Scientist: A tyrosine in a loop stands out at this site on the target, a DinB-like domain-containing protein from Bacillales, and a helical minibinder of 89 residues lies against it.

The target sequence is: MRKDFVFHLYNVEHDNFMNLLAKCPEDQRMVIPQGFNTSLYWHLGHVLRITEFHVFGLSQQTMSLPQNYKDLFHYGTKVTDWKEEQLAQLPAWDTMTAQLKEQREHIYNALKDRLEEPVPENFKKAENFGELILTTAAHLSNHNGVVAAMLQVLQQK

The starting binder is: SLSLEELMVMVYDDLLDVRRAGAPGAASFLAEAERWFRIARSPRASRRELRRLERKTRRAIRRVRRSPSPETPERLRALEPLLRLVRAR

Colleague: That tyrosine is the target's Y75. Every structure and outcome here is a computed prediction, untested by experiment. Each variant is compared with the template, meaning the best design so far.

Scientist: Does the binder substitution R20F improve or worsen binding?

Colleague: It greatly worsens predicted binding. R20, on the first helix, hydrogen bonds to the backbone of target Q61. Phenylalanine cannot donate that bond, which may matter, but the variant has no reliable placement to inspect.

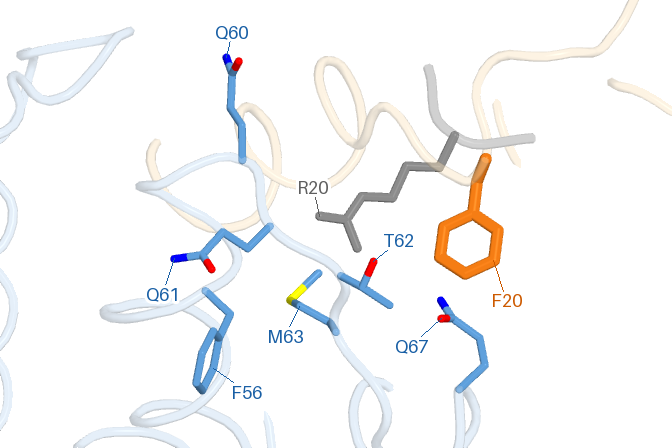
R20F laid onto the template's pose near target Q61, M63 and Q67, with the old side chain gray, the new one orange and target residues blue. Dashes in these pictures mark polar contacts in a single prediction; the description keeps to bonds found in a majority of the models.

Scientist: Would I regret ordering D17Y?

Colleague: Probably; predicted binding gets worse. D17, a turn earlier, forms a salt bridge with target K70 and a hydrogen bond with Q67. Tyrosine merely rests against Q67. Binder M10 gains contact with target H74, but D13 loses its hydrogen bonds and E5 its salt bridge to target K124.

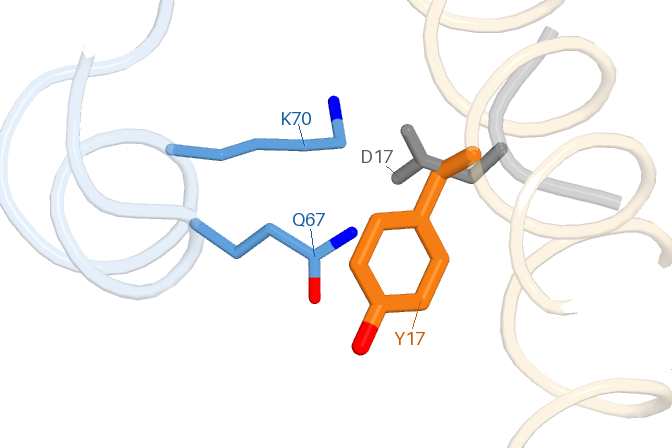
D17Y with target Q67 and K70.

Scientist: Imagine the template with only D17Q. How does its affinity compare?

Colleague: Predicted affinity is far lower. Glutamine holds no lasting contact with the target, and neighbouring D13 loses its bonds to target K70 and H74. Letting go at position 17 seems to loosen the surrounding polar network.

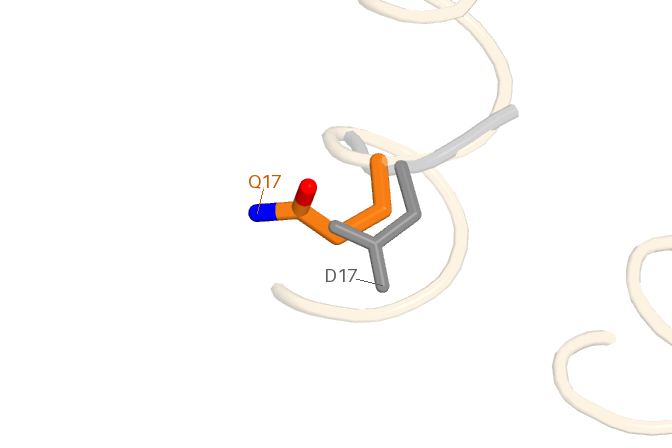
D17Q with the old binder laid onto the new pose, and no target residue close enough to draw.

Scientist: Does R77A compromise recognition?

Colleague: Yes, severely in the prediction, which leaves the binder's position uncertain. R77, on the fourth helix, pairs with target D71 while sitting near the like charge of K70. Alanine removes both attraction and repulsion, so the salt bridge may be worth more than the repulsion costs.

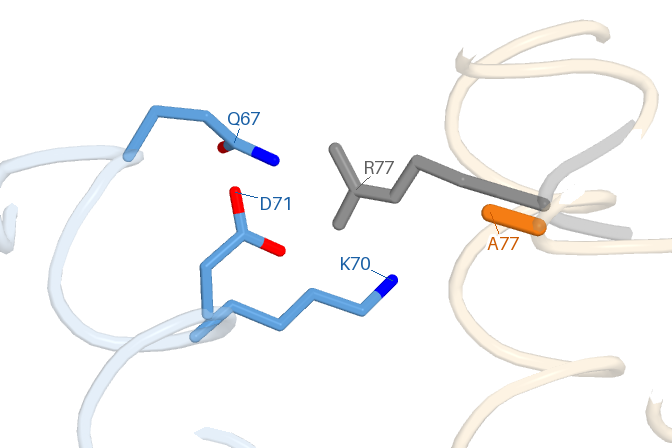
R77A laid onto the template's pose near target Q67, K70 and D71.

Scientist: Is D13W beneficial, detrimental or neutral?

Colleague: Strongly detrimental, by prediction, with no dependable complex. D13 bridges to target R49 and K70, hydrogen bonds to H74 and touches F53. A large, uncharged ring probably cannot replace a small acid among those basic side chains.

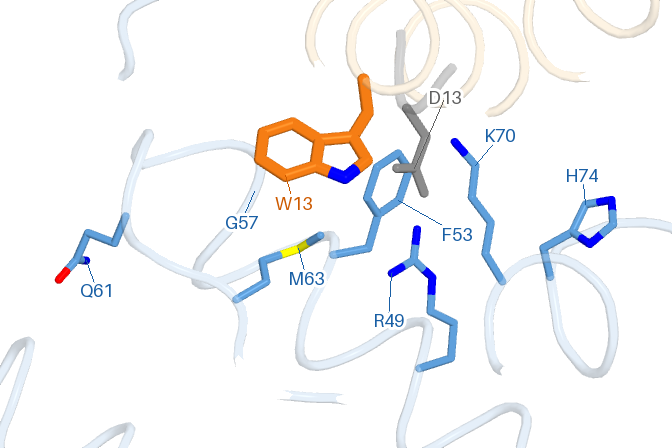
D13W among target R49, F53, K70 and H74.

Scientist: Can you tell me whether M10H helps or hurts?

Colleague: It helps predicted binding, and this variant becomes the template. Methionine simply lies against target Y75. Histidine nestles against H74 and hydrogen bonds both to it and to the backbone of Y75. A compact polar ring appears to suit that loop, outweighing the loss of the salt bridge from binder D13 to target K70.

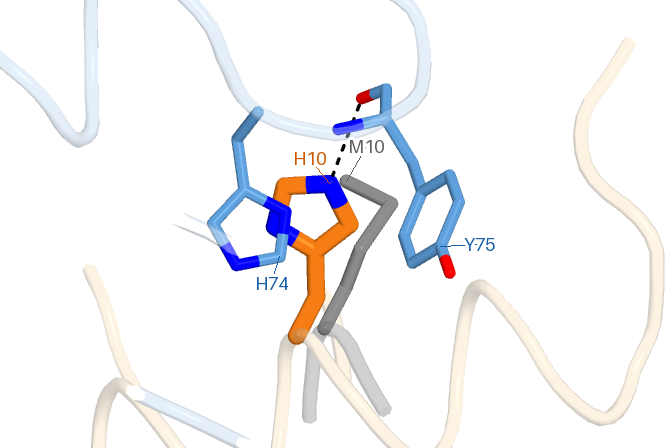
M10H beside target H74 and Y75.

Scientist: Is D13K an order I'd regret?

Colleague: Probably; predicted binding is far worse, and the binder finds no convincing seat. D13 still pairs with target R49 and bonds to H74 in this template. Lysine would bring positive charge near R49 and K70. Like tryptophan, it is also bigger and lacks the carboxylate this spot seems to need.

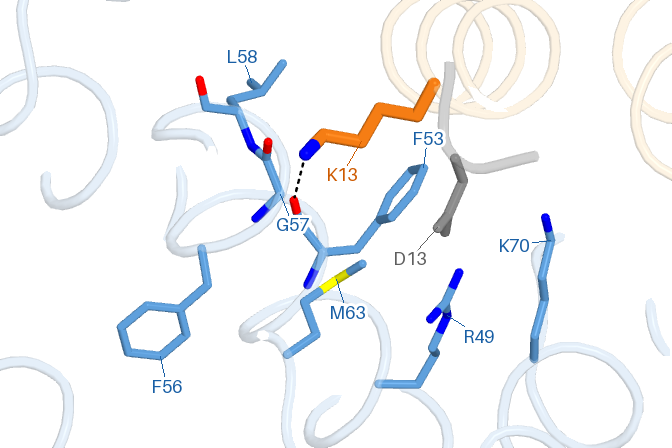
D13K among target R49, F53 and K70.

Scientist: Suppose the only difference is L16K. What happens to affinity?

Colleague: It is expected to fall sharply, and the docking becomes unreliable. L16 lies over target G57, where the absence of a side chain lets the helix come close. Burying a charge there is likely costly.

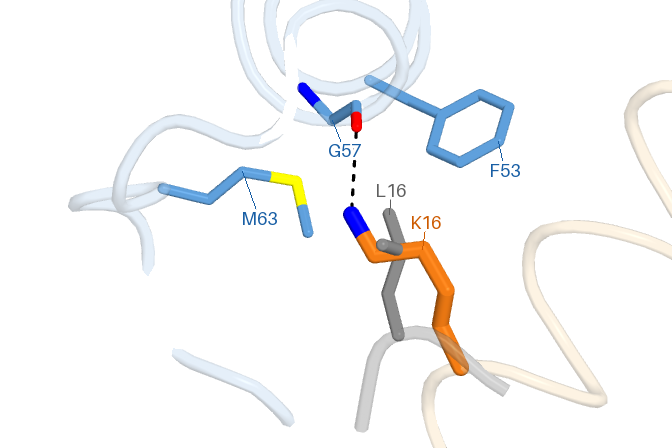
L16K near target F53, G57 and M63.

Scientist: Does recognition suffer with E6Y?

Colleague: Yes, badly in the model. Both glutamate and tyrosine lean on target Y75. With tyrosine, binder H10 also touches that ring, but L2 loses it, V9 leaves target H74, and E5 loses its bridge to K124. The extra bulk may displace the start of the helix.

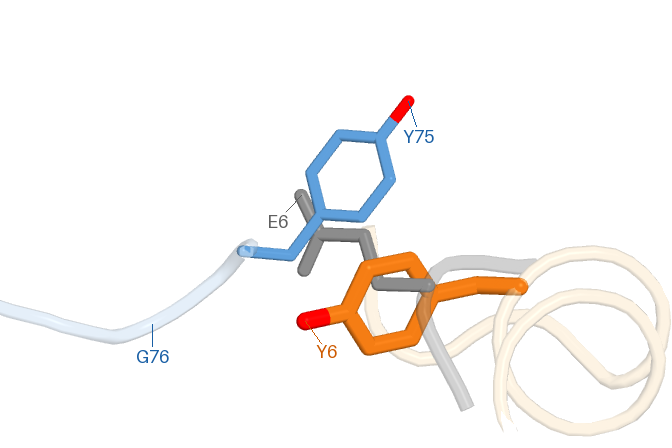
E6Y beside target Y75 and G76.

Scientist: Which label fits H10P?

Colleague: Detrimental, with a large predicted loss and no trustworthy arrangement. Proline cannot make histidine's hydrogen bonds to target H74 and Y75, and it tends to disrupt a helix.

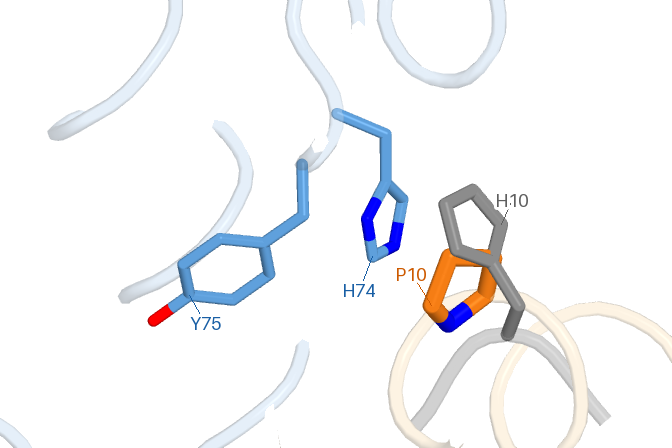
H10P beside target H74 and Y75.

Scientist: Is binding better or worse with H10F?

Colleague: Far worse, as predicted, and again the placement is uncertain. Phenylalanine keeps a ring but lacks the nitrogens that bond to the target loop. Methionine lacks them too and still docks, so a larger, rigid ring may also fit poorly.

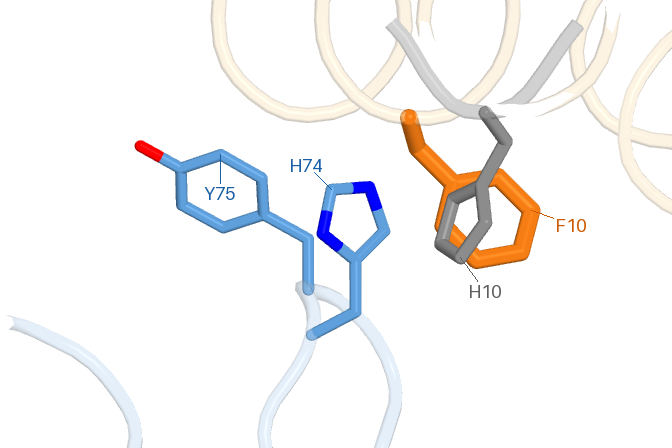
H10F beside target H74 and Y75.

Scientist: Would I be sorry to order M8V?

Colleague: Probably; modelled binding declines. M8 reaches target F123, in a loop across the site, whereas valine only grazes it. Binder L16 gains contact with target F53 and D13 regains its bridge to K70, but these apparently do not make up for the shorter reach.

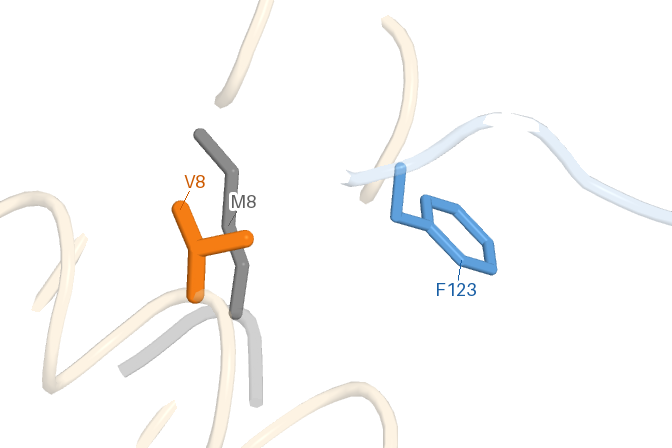
M8V beside target F123.

Scientist: Picture the template with D17M. How does affinity compare?

Colleague: Predicted affinity is roughly unchanged, so the template stays. Methionine trades aspartate's polar bonds for close contact with target Q67 and K70, and binder H10 and D14 gain contacts with that lysine. Tyrosine and glutamine both lose K70, so staying against it may matter more than charge, though those variants use the earlier template.

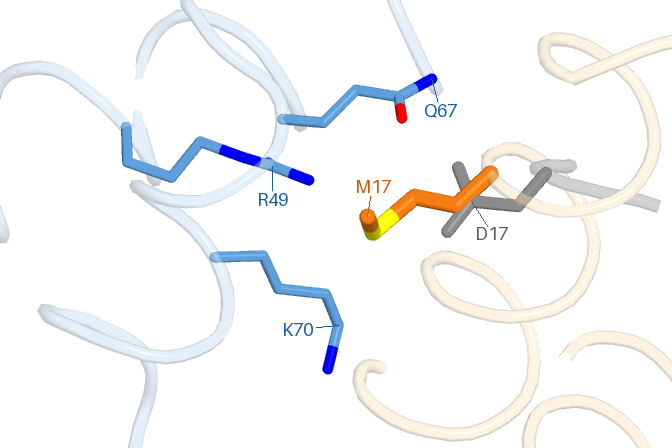
D17M with target R49, Q67 and K70.

Scientist: Is recognition compromised by L2F?

Colleague: Yes, it is predicted to weaken. L2, in the binder's opening loop, touches target Y75. Phenylalanine adds contact with G76, but binder H10 loses its hydrogen bond to target H74, plausibly the more valuable interaction.

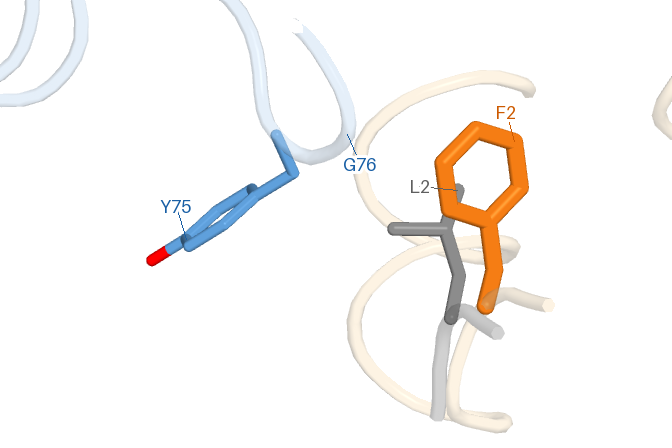
L2F beside target Y75 and G76.

Scientist: Choose a label for R20E.

Colleague: Highly detrimental in the prediction, with no well-defined complex. In this template R20 only brushes target M63 and Q67, so its contacts do not explain so large a loss. Glutamate and phenylalanine both remove a positive charge, which is a possible common cause.

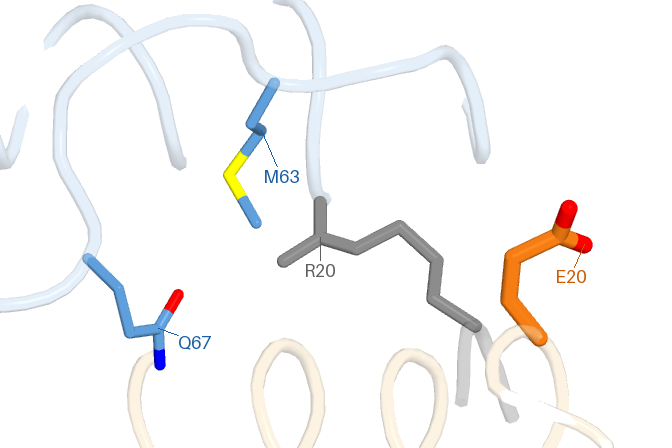
R20E laid onto the template's pose near target M63 and Q67.

Scientist: Does R41Y strengthen or weaken binding?

Colleague: It strengthens predicted binding, and joins H10 in the template. R41, on the second helix, forms a salt bridge with target E121 and touches F123. Tyrosine hydrogen bonds to E121 and lies against both residues. Its ring and hydroxyl seem well matched to an acid beside an aromatic group.

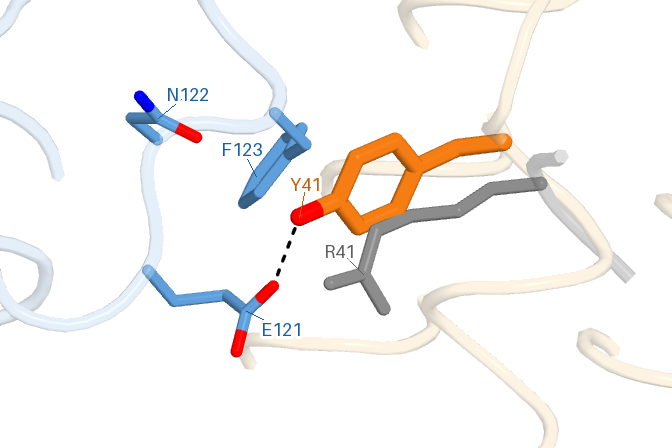
R41Y beside target E121, N122 and F123.

Scientist: Would V9Y be a regrettable order?

Colleague: Probably; expected binding is far worse. V9 sits among target F53, Y75 and F123. Tyrosine keeps F53 and reaches L58 but loses the other two rings, while binder R38 and Y41 come away from target E121. The space looks too tight for it.

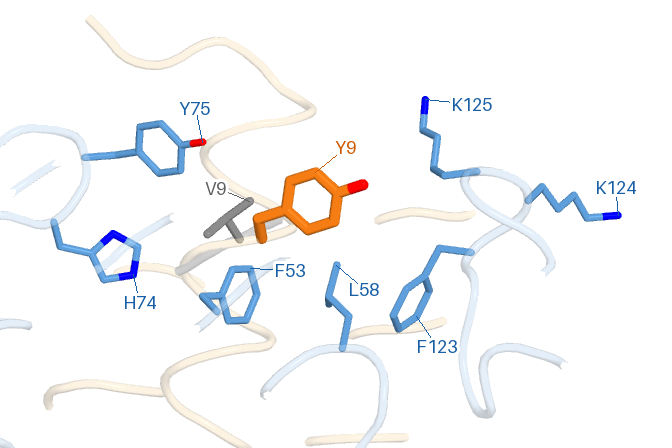
V9Y among target F53, L58, Y75 and F123.

Scientist: Which design comes out best overall?

Colleague: The one carrying M10H and R41Y. It is predicted to bind far better than the start, with a confidently modelled interface.

Its sequence is: SLSLEELMVHVYDDLLDVRRAGAPGAASFLAEAERWFRIAYSPRASRRELRRLERKTRRAIRRVRRSPSPETPERLRALEPLLRLVRAR

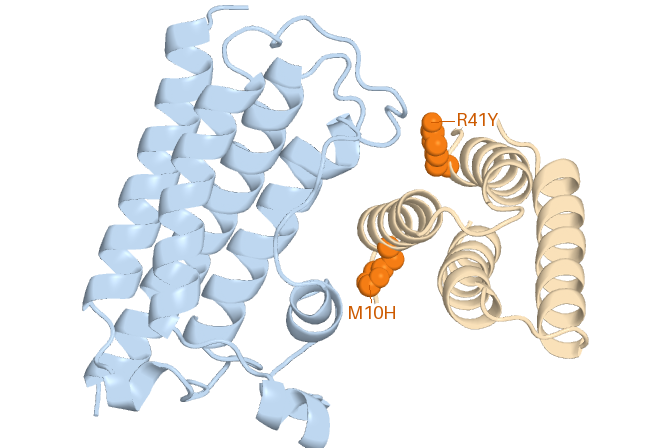
The final complex, with the target pale blue, the binder pale orange, and the side chains from M10H and R41Y as orange spheres.

Scientist: So what does this target want from a binder?

Colleague: The predictions favor a first helix with a close-fitting hydrophobic face: a small valine at 9 among target F53, Y75 and F123, a long methionine at 8 reaching F123, and leucine at 16 over G57. Binder Y12 also lies on that patch, though no variant probes it.

Around this, they favor aspartate at 13 facing target R49 and K70, histidine at 10 bonding to the H74 and Y75 loop, and tyrosine at 41 against E121 and F123. Position 17 accepts aspartate or methionine, both of which stay against target K70. The arginines at 20 and 77 are best kept, although their roles are less clear.

They disfavor larger aromatic rings at binder positions 2, 6, 9, 10, 13 and 17, lysine at 13 or 16, glutamine at 17, a shorter side chain at 8, and proline at 10.